# Sequential variants of a nanobody against a receiver domain from *Faunimonas pinastri*

## The starting design and how it sat

The target was a response regulator receiver domain-containing protein from *Faunimonas pinastri*; receiver domains are signalling modules, typically switched by phosphorylation of an aspartate. The binder was a nanobody of 123 residues. Every structure described here was modelled, and every verdict on binding came from a predicted interface score, not from a measurement.

Target sequence: MMAAVDMVEDMGYRVLEAPNAGKALSHLSDGQTIDILLTDVNLPDLRGPELAARAREMHPGLPVVFATGYPMSVPPELADAPTAVVNKPYWEEDLRKALETVSAR

Starting nanobody: QVQLQESGGGLVQAGSSLRLACAATGSIGIFEYMGWYRQAPGKQRGMVAIIDSDGRANYADSVKGRFTISRDNAKNTVYLQMNSLKPEDTATYYCHAAELIPEPNIQILLVYWGQGTQVTVSS

In silico complex, binder last:
């Protein structure tokens, strides 16, 4: 599930919220321009890494930022596009750095 | 700036071997993953082989037993030995590197691609 909507909007991003993976995939398939996926690792209906893989099938190269409450390494199947992991609790600067760095280029 | 320089592609007959090489320069971190992807006309780019910094390799099922990936960490170079080539191996092969950026409290993996080298296997 995406988190920290207010923080991300304060950074100047337009945010499309999704309470679960199904809604996130709906946004990704609706023809809207999506530049970054920010997701929790544990979602009600899918794990975040599975959502990321599906998202990249639709949008090759899509940058992904995971927000997680426990340690995570980026697995090799997600190493085909820019990826960041930000541990909860996180400072706004950590999230900003992750978003800016994965979206550069 | 990270740059990837590929070499080793070409046109060969079925059953032949080729060896691809790719050297990386300009890293500010470590390359967690290096590898090769390929794309044939009308197909999506797909992983062929990827090797992590510990030397642990992963291969696509279609190349297991025929292709061997290795890396030389001192030279930041990845190699793909391709044996028993088949016409279905015909594709553009892209060098791939994933750099782990040294940041406190966050983990960032950035991805780089070579320009691609053509491998054509005739029957």
């Amino acid at each position: 599930m995406m988190a920290a909507v207010d923080m991300v909007e304060d950074m100047g991003y337009r945010v499309l919220e999704a309470p679960n993976a199904g809604k996130a995939l709906s946004h990704l398939s609706d023809g809207q321009t999506i530049d970054i996926l920010l997701t929790d690792v544990n979602l009600p209906d899918l794990r975040g890494p599975e959502l990321a893989a599906r998202a990249r099938e639709m949008h090759p190269g899509l940058p992904v930022v995971f927000a997680t409450g426990y340690p995570m390494s980026v697995p090799p199947e997600l190493a085909d596009a820019p990826t960041a992991v930000v541990n909860k609790p996180y400072w706004e600067e950590d999230l900003r750095k992750a978003l800016e760095t994965v979206s550069a280029r | 700036q990270v740059q990837l320089q590929e070499s080793g592609g070409g046109l060969v007959q079925a059953g032949s071997s080729l060896r691809l090489a790719c050297a990386a320069t300009g890293s500010i971190g470590i390359f967690e993953y290096m590898g090769w992807y390929r794309q044939a006309p009308g197909k999506q780019r797909g992983m062929v082989a990827i090797i992590d910094s510990d030397g642990r390799a992963n291969y696509a099922d279609s190349v297991k037993g025929r292709f061997t990936i290795s890396r030389d960490n001192a030279k930041n170079t990845v190699y793909l030995q391709m044996n028993s080539l088949k016409p279905e191996d015909t594709a553009t092969y892209y060098c791939h590197a994933a750099e782990l950026i040294p940041e406190p409290n966050i983990q960032i993996l950035l991805v780089y691609w070579g320009q691609g080298t053509q491998v054509t296997v005739s029957s």

Residues are numbered sequentially along each chain as shown, not by an antibody scheme.

In the starting model, CDR3 of the nanobody ran beside a strand of the target. Binder residues Gln107 and Leu109 formed backbone-to-backbone hydrogen bonds with target Val85 and Thr83. Around them, Ile106 lay against target Val86, Asp94 and Lys97, Glu103 made a salt bridge with Lys97, and Ile108 and Leu110 both touched Thr101 on a target helix. On the other side of the interface was a proline-rich target loop. There, Tyr33 of CDR1 lay against Pro75, Pro76 and Ala79, and its side chain hydrogen-bonded to the backbone of Val74. Ile50 of CDR2 also met Pro76, while His96 contacted Ala79. Val111, near the end of CDR3, sat on Asp80 and Ala81, and the framework residues Tyr37 and Trp113 touched Asp80 too.

Each variant below was built on the best design so far and compared with it.

## D54G

The first variant replaced Asp54, in CDR2, with glycine. The mutation was predicted to be harmless, and the best design so far stayed as it was. Neither residue had a lasting contact with the target, so removing the charged side chain probably cost little. Elsewhere, the side chain of binder Asn105 gained a hydrogen bond to the backbone of target Pro89, with no clear effect on the prediction.

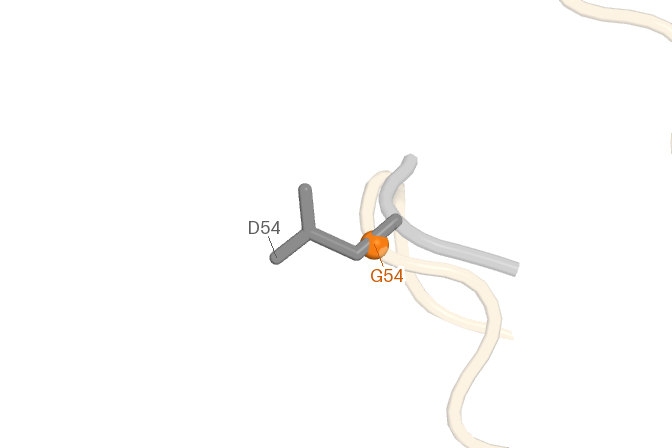
Close-up of D54G, with the old side chain in gray and the new one in orange; no target residue, which would be blue, is close enough to be drawn. Dashes in these pictures mark polar contacts in a single prediction; the description keeps to bonds found in a majority of the models.

## I50W

Ile50, also in CDR2, was changed to tryptophan. This variant was expected to be a weaker binder and was not carried forward. Trp50 still met target Pro76, as Ile50 had, but two neighbouring contacts disappeared: Tyr37 with Asp80, and His96 with Ala79. The much larger side chain may have disturbed its surroundings without adding a new contact of its own.

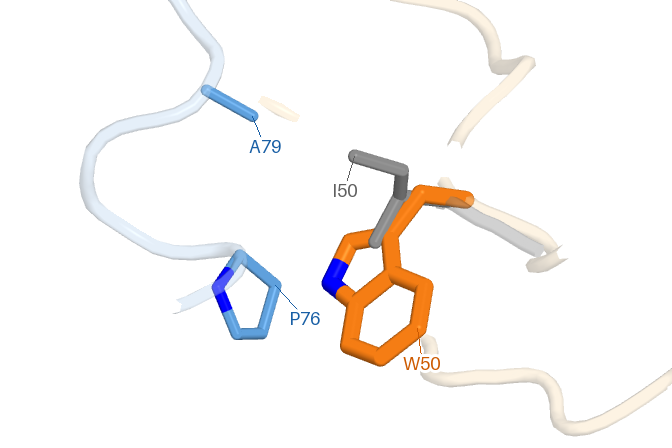
Close-up of I50W, with target residues Pro76 and Ala79.

## F31I and I108Y

Two mutations were made together: Phe31 in CDR1 became isoleucine, and Ile108 in CDR3 became tyrosine. The pair was predicted to be helpful, and both changes were carried forward. Residue 31 had no lasting target contact before or after. At 108, isoleucine had touched only Thr101, whereas tyrosine reached Ala84, Ala98 and Thr101. Asn105 also came to rest against Asp94, although Glu103 lost its packing against Lys97 and Gln107 lost its side-chain hydrogen bond to the backbone of Met72. The broader contact of Tyr108 is a plausible source of the gain, but the two mutations were not separated.

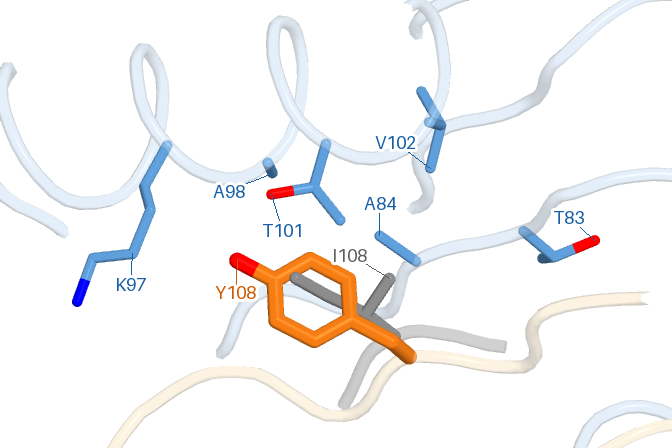
Close-up of I108Y, with target residues Thr83, Ala84, Lys97, Ala98, Thr101 and Val102.

## Y33P

Tyr33, the CDR1 residue on the proline-rich loop, was replaced by proline. The modelled interaction became much weaker, so Tyr33 was kept. The tyrosine had touched Pro75, Pro76 and Ala79 and hydrogen-bonded to the backbone of Val74; Pro33 kept only the contact with Ala79. The small ring probably could not cover the surface that the aromatic side chain had covered.

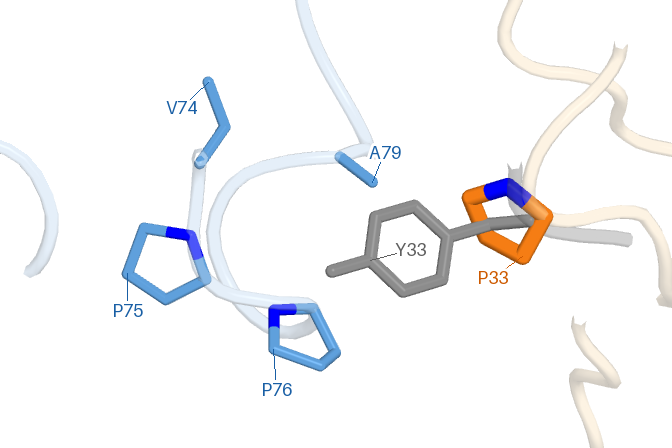
Close-up of Y33P, with target residues Val74, Pro75, Pro76 and Ala79.

## Y33Q

The same tyrosine was next changed to glutamine, a polar side chain without a ring. Again the variant was expected to be a far weaker binder, and the best design so far did not change. Gln33 only grazed Pro76 and Ala79, the hydrogen bond to Val74 was gone, and His96 lost its packing against Ala79. A flexible polar side chain is likely a poor match for this largely nonpolar patch.

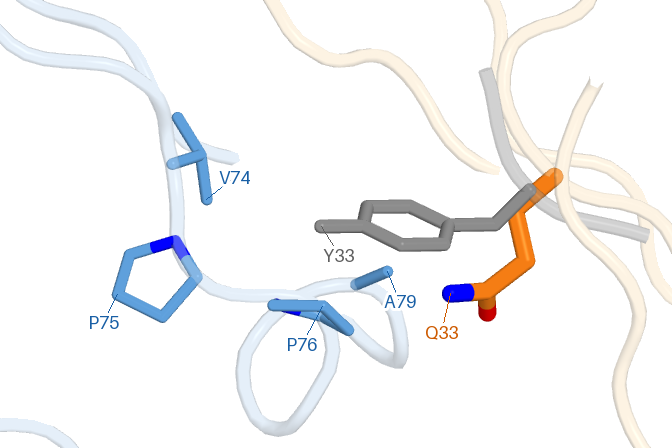
Close-up of Y33Q, with target residues Val74, Pro75, Pro76 and Ala79.

## N58Y

Asn58, in CDR2, was changed to tyrosine. The mutation was predicted to be helpful and joined the best design so far. Asn58 had made only slight contact with target Pro76, while Tyr58 lay firmly against it. A large aromatic side chain generally suits a proline surface better than a small polar one, which probably accounts for the improvement.

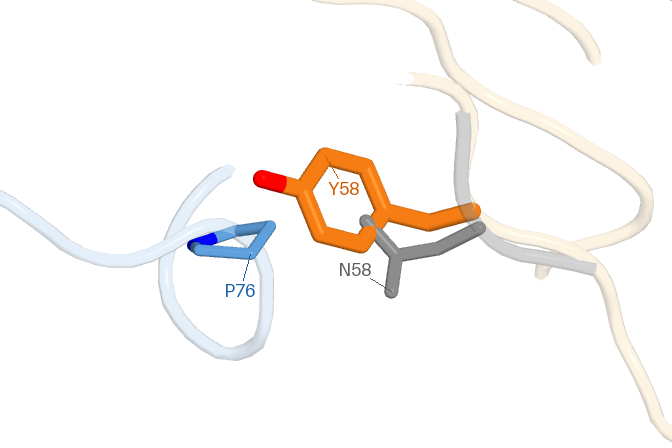
Close-up of N58Y, with target residue Pro76.

## Y33V

Position 33 was then given valine, which is nonpolar but much smaller than tyrosine. It was predicted to be strongly harmful and was set aside. Val33 held on to Ala79 but lost Pro76 and the hydrogen bond to the backbone of Val74, and His96 again lost its packing against Ala79. New contacts from Tyr108 to Lys97 and from Leu109 to Thr83 did not compensate. Being nonpolar was apparently not enough here without the size of the ring.

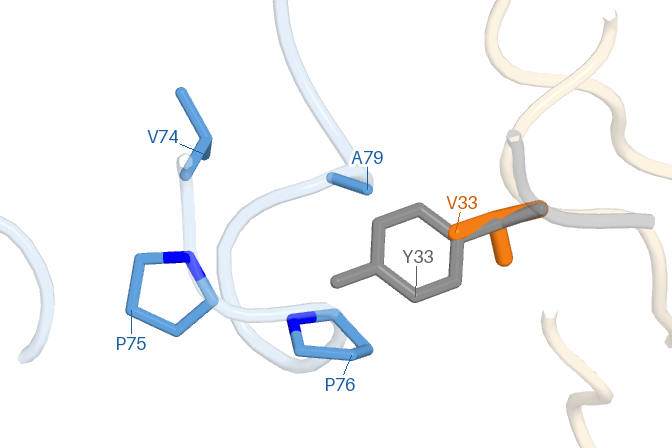
Close-up of Y33V, with target residues Val74, Pro75, Pro76 and Ala79.

## N105T

Asn105, in CDR3, was replaced by threonine. The variant was expected to be a weaker binder, and asparagine stayed. Asn105 had paired with target Asn87 backbone to backbone, hydrogen-bonded through its side chain to the Asn87 backbone and to Asp94, and packed against both residues. Thr105 kept the backbone pairing and the bond to Asp94 but lost the rest. The shorter side chain, which lacks an amide, probably could not serve both partners.

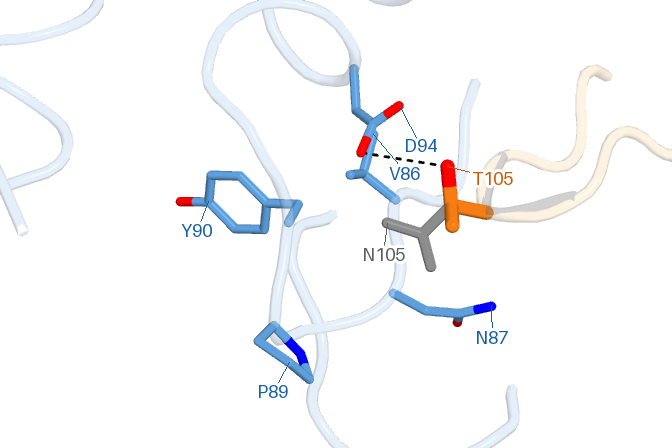
Close-up of N105T, with target residues Val86, Asn87, Pro89, Tyr90 and Asp94.

## Y33G

Glycine at position 33 removed the side chain altogether. The modelled interaction became far weaker, and Tyr33 remained in place. The tyrosine's contacts with Pro76 and Ala79 and its bond to the Val74 backbone had no replacement, and the model did not place Gly33 reliably. With no side chain, there was nothing to cover the loop.

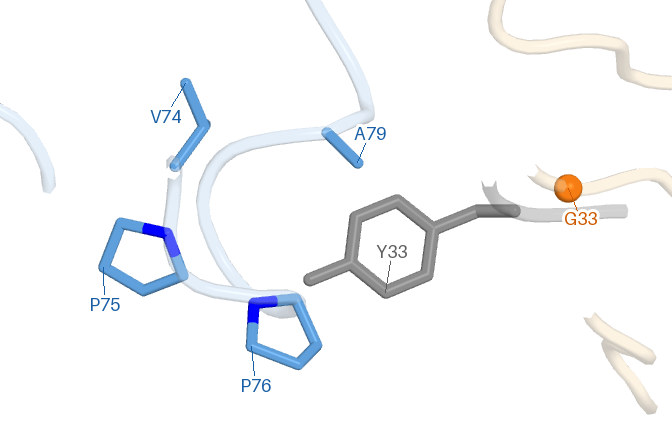
Close-up of Y33G, with target residues Val74, Pro75, Pro76 and Ala79.

## Y58F and Y108F

Two tyrosines, Tyr58 in CDR2 and Tyr108 in CDR3, were changed to phenylalanine together. The pair was predicted to be harmless, and neither change was carried forward. Phe58 still lay against Pro76. Phe108 kept Ala84, Ala98 and Thr101 and added Lys97. Both aromatic rings were retained, so the hydroxyl groups seem to have mattered little.

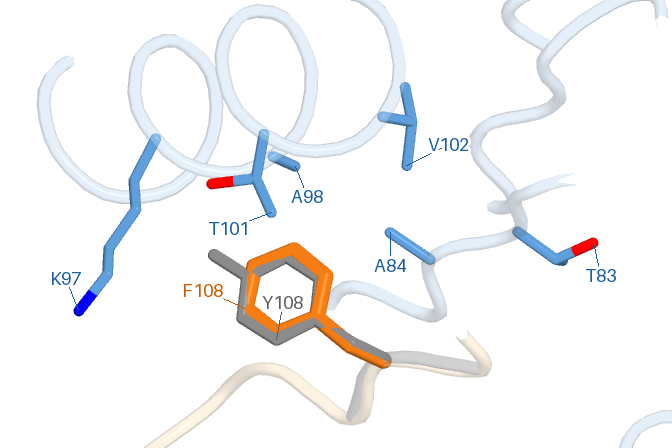
Close-up of Y108F, with target residues Thr83, Ala84, Lys97, Ala98, Thr101 and Val102.

## V111P

Val111, at the end of CDR3, was changed to proline. This variant was expected to be a stronger binder and became the best design so far. Pro111 kept the valine's contacts with Asp80, Ala81 and Pro82, and its backbone gained a hydrogen bond to target Arg105. Leu110 next to it also reached Pro82. These additions may explain the gain, since the side-chain contacts at 111 itself were unchanged.

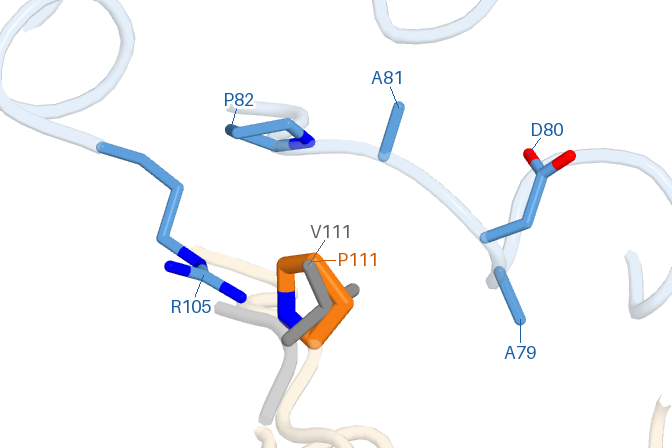
Close-up of V111P, with target residues Ala79, Asp80, Ala81, Pro82 and Arg105.

## P111Y

The new Pro111 was then replaced by tyrosine. The mutation was predicted to be strongly harmful, and proline was kept. The model could not settle on a position for Tyr111, and the contacts with Asp80, Ala81 and Pro82 were lost along with the bond to Arg105. The bulky ring was probably too large for a site that had held compact side chains.

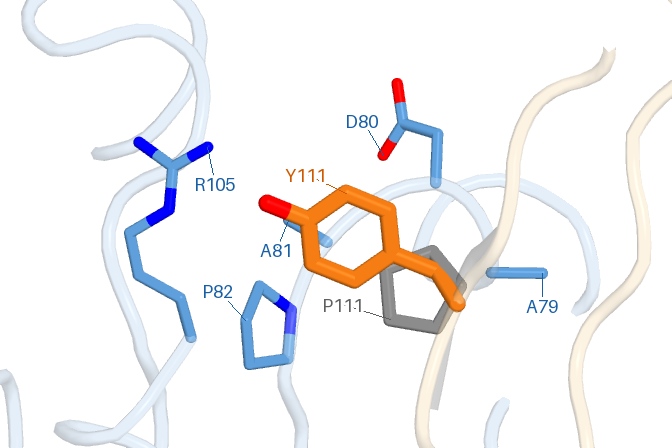
Close-up of P111Y, with target residues Ala79, Asp80, Ala81, Pro82 and Arg105.

## Y108F

Tyr108 was changed to phenylalanine, this time alone. The prediction was essentially unchanged, and tyrosine stayed. Phe108 preserved the contacts with Ala84, Ala98 and Thr101 and added Lys97 and Val102. As in the double variant, the ring appeared to matter more than the hydroxyl.

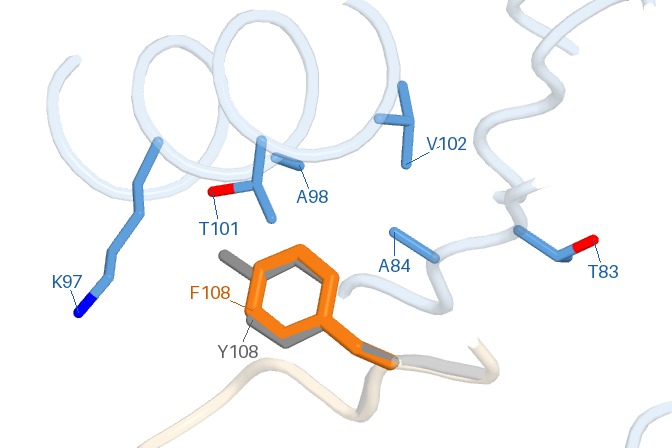
Close-up of Y108F, with target residues Thr83, Ala84, Lys97, Ala98, Thr101 and Val102.

## Y108S

Serine at position 108 kept a hydroxyl but removed the ring. The variant was predicted to be harmful and was not adopted. Ser108 made only slight contact with Thr83, Ala84 and Thr101. Ile106 lost Val86, and Pro111 lost its backbone bond to Arg105, while Leu110 gained Thr101. The small polar side chain probably left too much of the helix and strand surface uncovered.

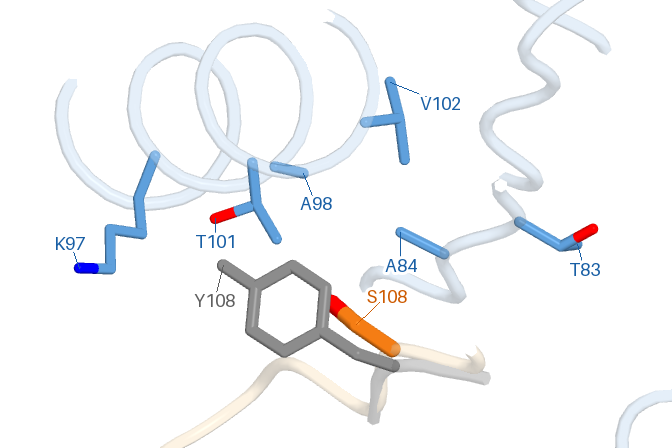
Close-up of Y108S, with target residues Thr83, Ala84, Lys97, Ala98, Thr101 and Val102.

## N105Q and L109S

Two CDR3 residues changed together: Asn105 to glutamine and Leu109 to serine. The pair was expected to bind more weakly, so both original residues stayed. Gln105 kept its backbone pairing with Asn87 and bonded through its side chain to the backbones of Asn87 and Pro89, but lost the hydrogen bond to Asp94. Ser109 kept its pairing with Thr83 and its contact with Val74 but lost Ala79, and Leu110 lost Pro82. The smaller, polar serine and the altered bonding at 105 may both have contributed; their shares cannot be separated.

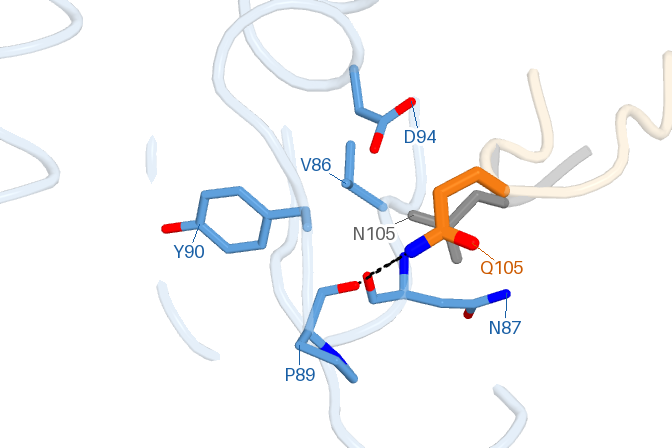
Close-up of N105Q, with target residues Val86, Asn87, Pro89, Tyr90 and Asp94.

## Y58N and P111T

This variant returned Tyr58 to asparagine and changed Pro111 to threonine. The combination was predicted to be harmful, and the best design so far was retained. Asn58 again only skimmed Pro76, and Ile50 lost its contact with the same proline. Thr111 kept Asp80 and Ala81 but lost Pro82 and the backbone bond to Arg105; Leu110 exchanged Pro82 for Thr101. Weaker cover of Pro76 fits the earlier result at 58, but the effect of threonine was not isolated.

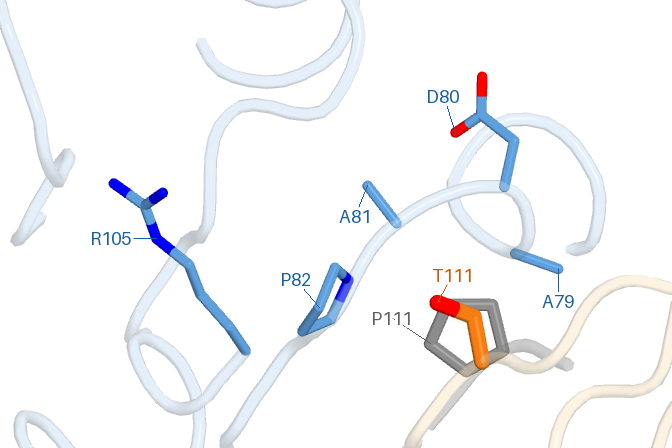
Close-up of P111T, with target residues Ala79, Asp80, Ala81, Pro82 and Arg105.

## Y33F

Finally, Tyr33 was changed to phenylalanine, which removed only the hydroxyl. The mutation was predicted to be harmless, and tyrosine remained. Phe33 kept Pro75, Pro76 and Ala79 but lost the hydrogen bond to the backbone of Val74. That bond therefore seems to have contributed little beyond what the aromatic ring supplied.

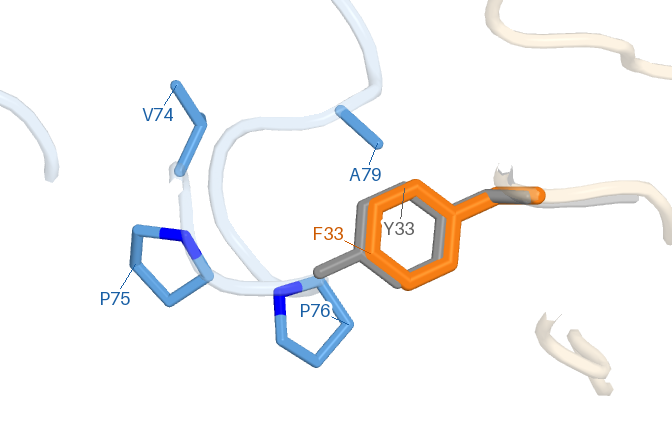
Close-up of Y33F, with target residues Val74, Pro75, Pro76 and Ala79.

## The final design

The overall best was the design carrying F31I, N58Y, I108Y and V111P. It was predicted to be a far stronger binder than the starting nanobody, and its interface was modelled with confidence.

Final nanobody: QVQLQESGGGLVQAGSSLRLACAATGSIGIIEYMGWYRQAPGKQRGMVAIIDSDGRAYYADSVKGRFTISRDNAKNTVYLQMNSLKPEDTATYYCHAAELIPEPNIQYLLPYWGQGTQVTVSS

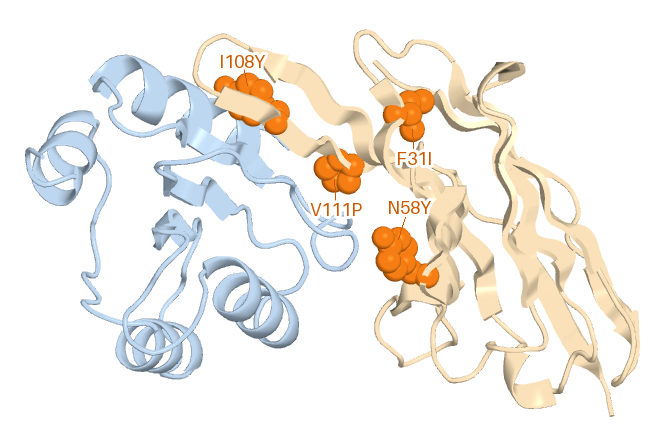
The whole final complex, with the target in pale blue, the binder in pale orange and the side chains that differ from the start as orange spheres.

## What this target wants from a binder

The predictions favored a large aromatic side chain at position 33, set against target Pro75, Pro76 and Ala79. Tyrosine and phenylalanine were equivalent there, while proline, glutamine, valine and glycine were all much worse. At 58, an aromatic side chain facing Pro76 was favored over asparagine, whereas tryptophan at 50, facing the same proline, was best avoided.

Position 108 also favored an aromatic ring, over Ala84, Ala98 and Thr101. Tyrosine and phenylalanine were again equivalent, and serine was worse; the advantage over isoleucine was seen only alongside F31I. At 105, asparagine was favored for its bonds to Asn87 and Asp94. Threonine was worse, and glutamine was tested only with L109S, so its own effect is uncertain, as is that of serine at 109.

At 111, compact proline was favored over valine, and bulky tyrosine was strongly disfavored; threonine, tested only with Y58N, remains unresolved. The contacts of Glu103 with Lys97 and of Ile106 with Val86, Asp94 and Lys97 look worth keeping, although neither residue was varied. Overall, the predictions favored aromatic cover for the proline loop and the helix, a well-matched polar side chain near Asn87 and Asp94, and a compact residue beside Asp80 to Pro82.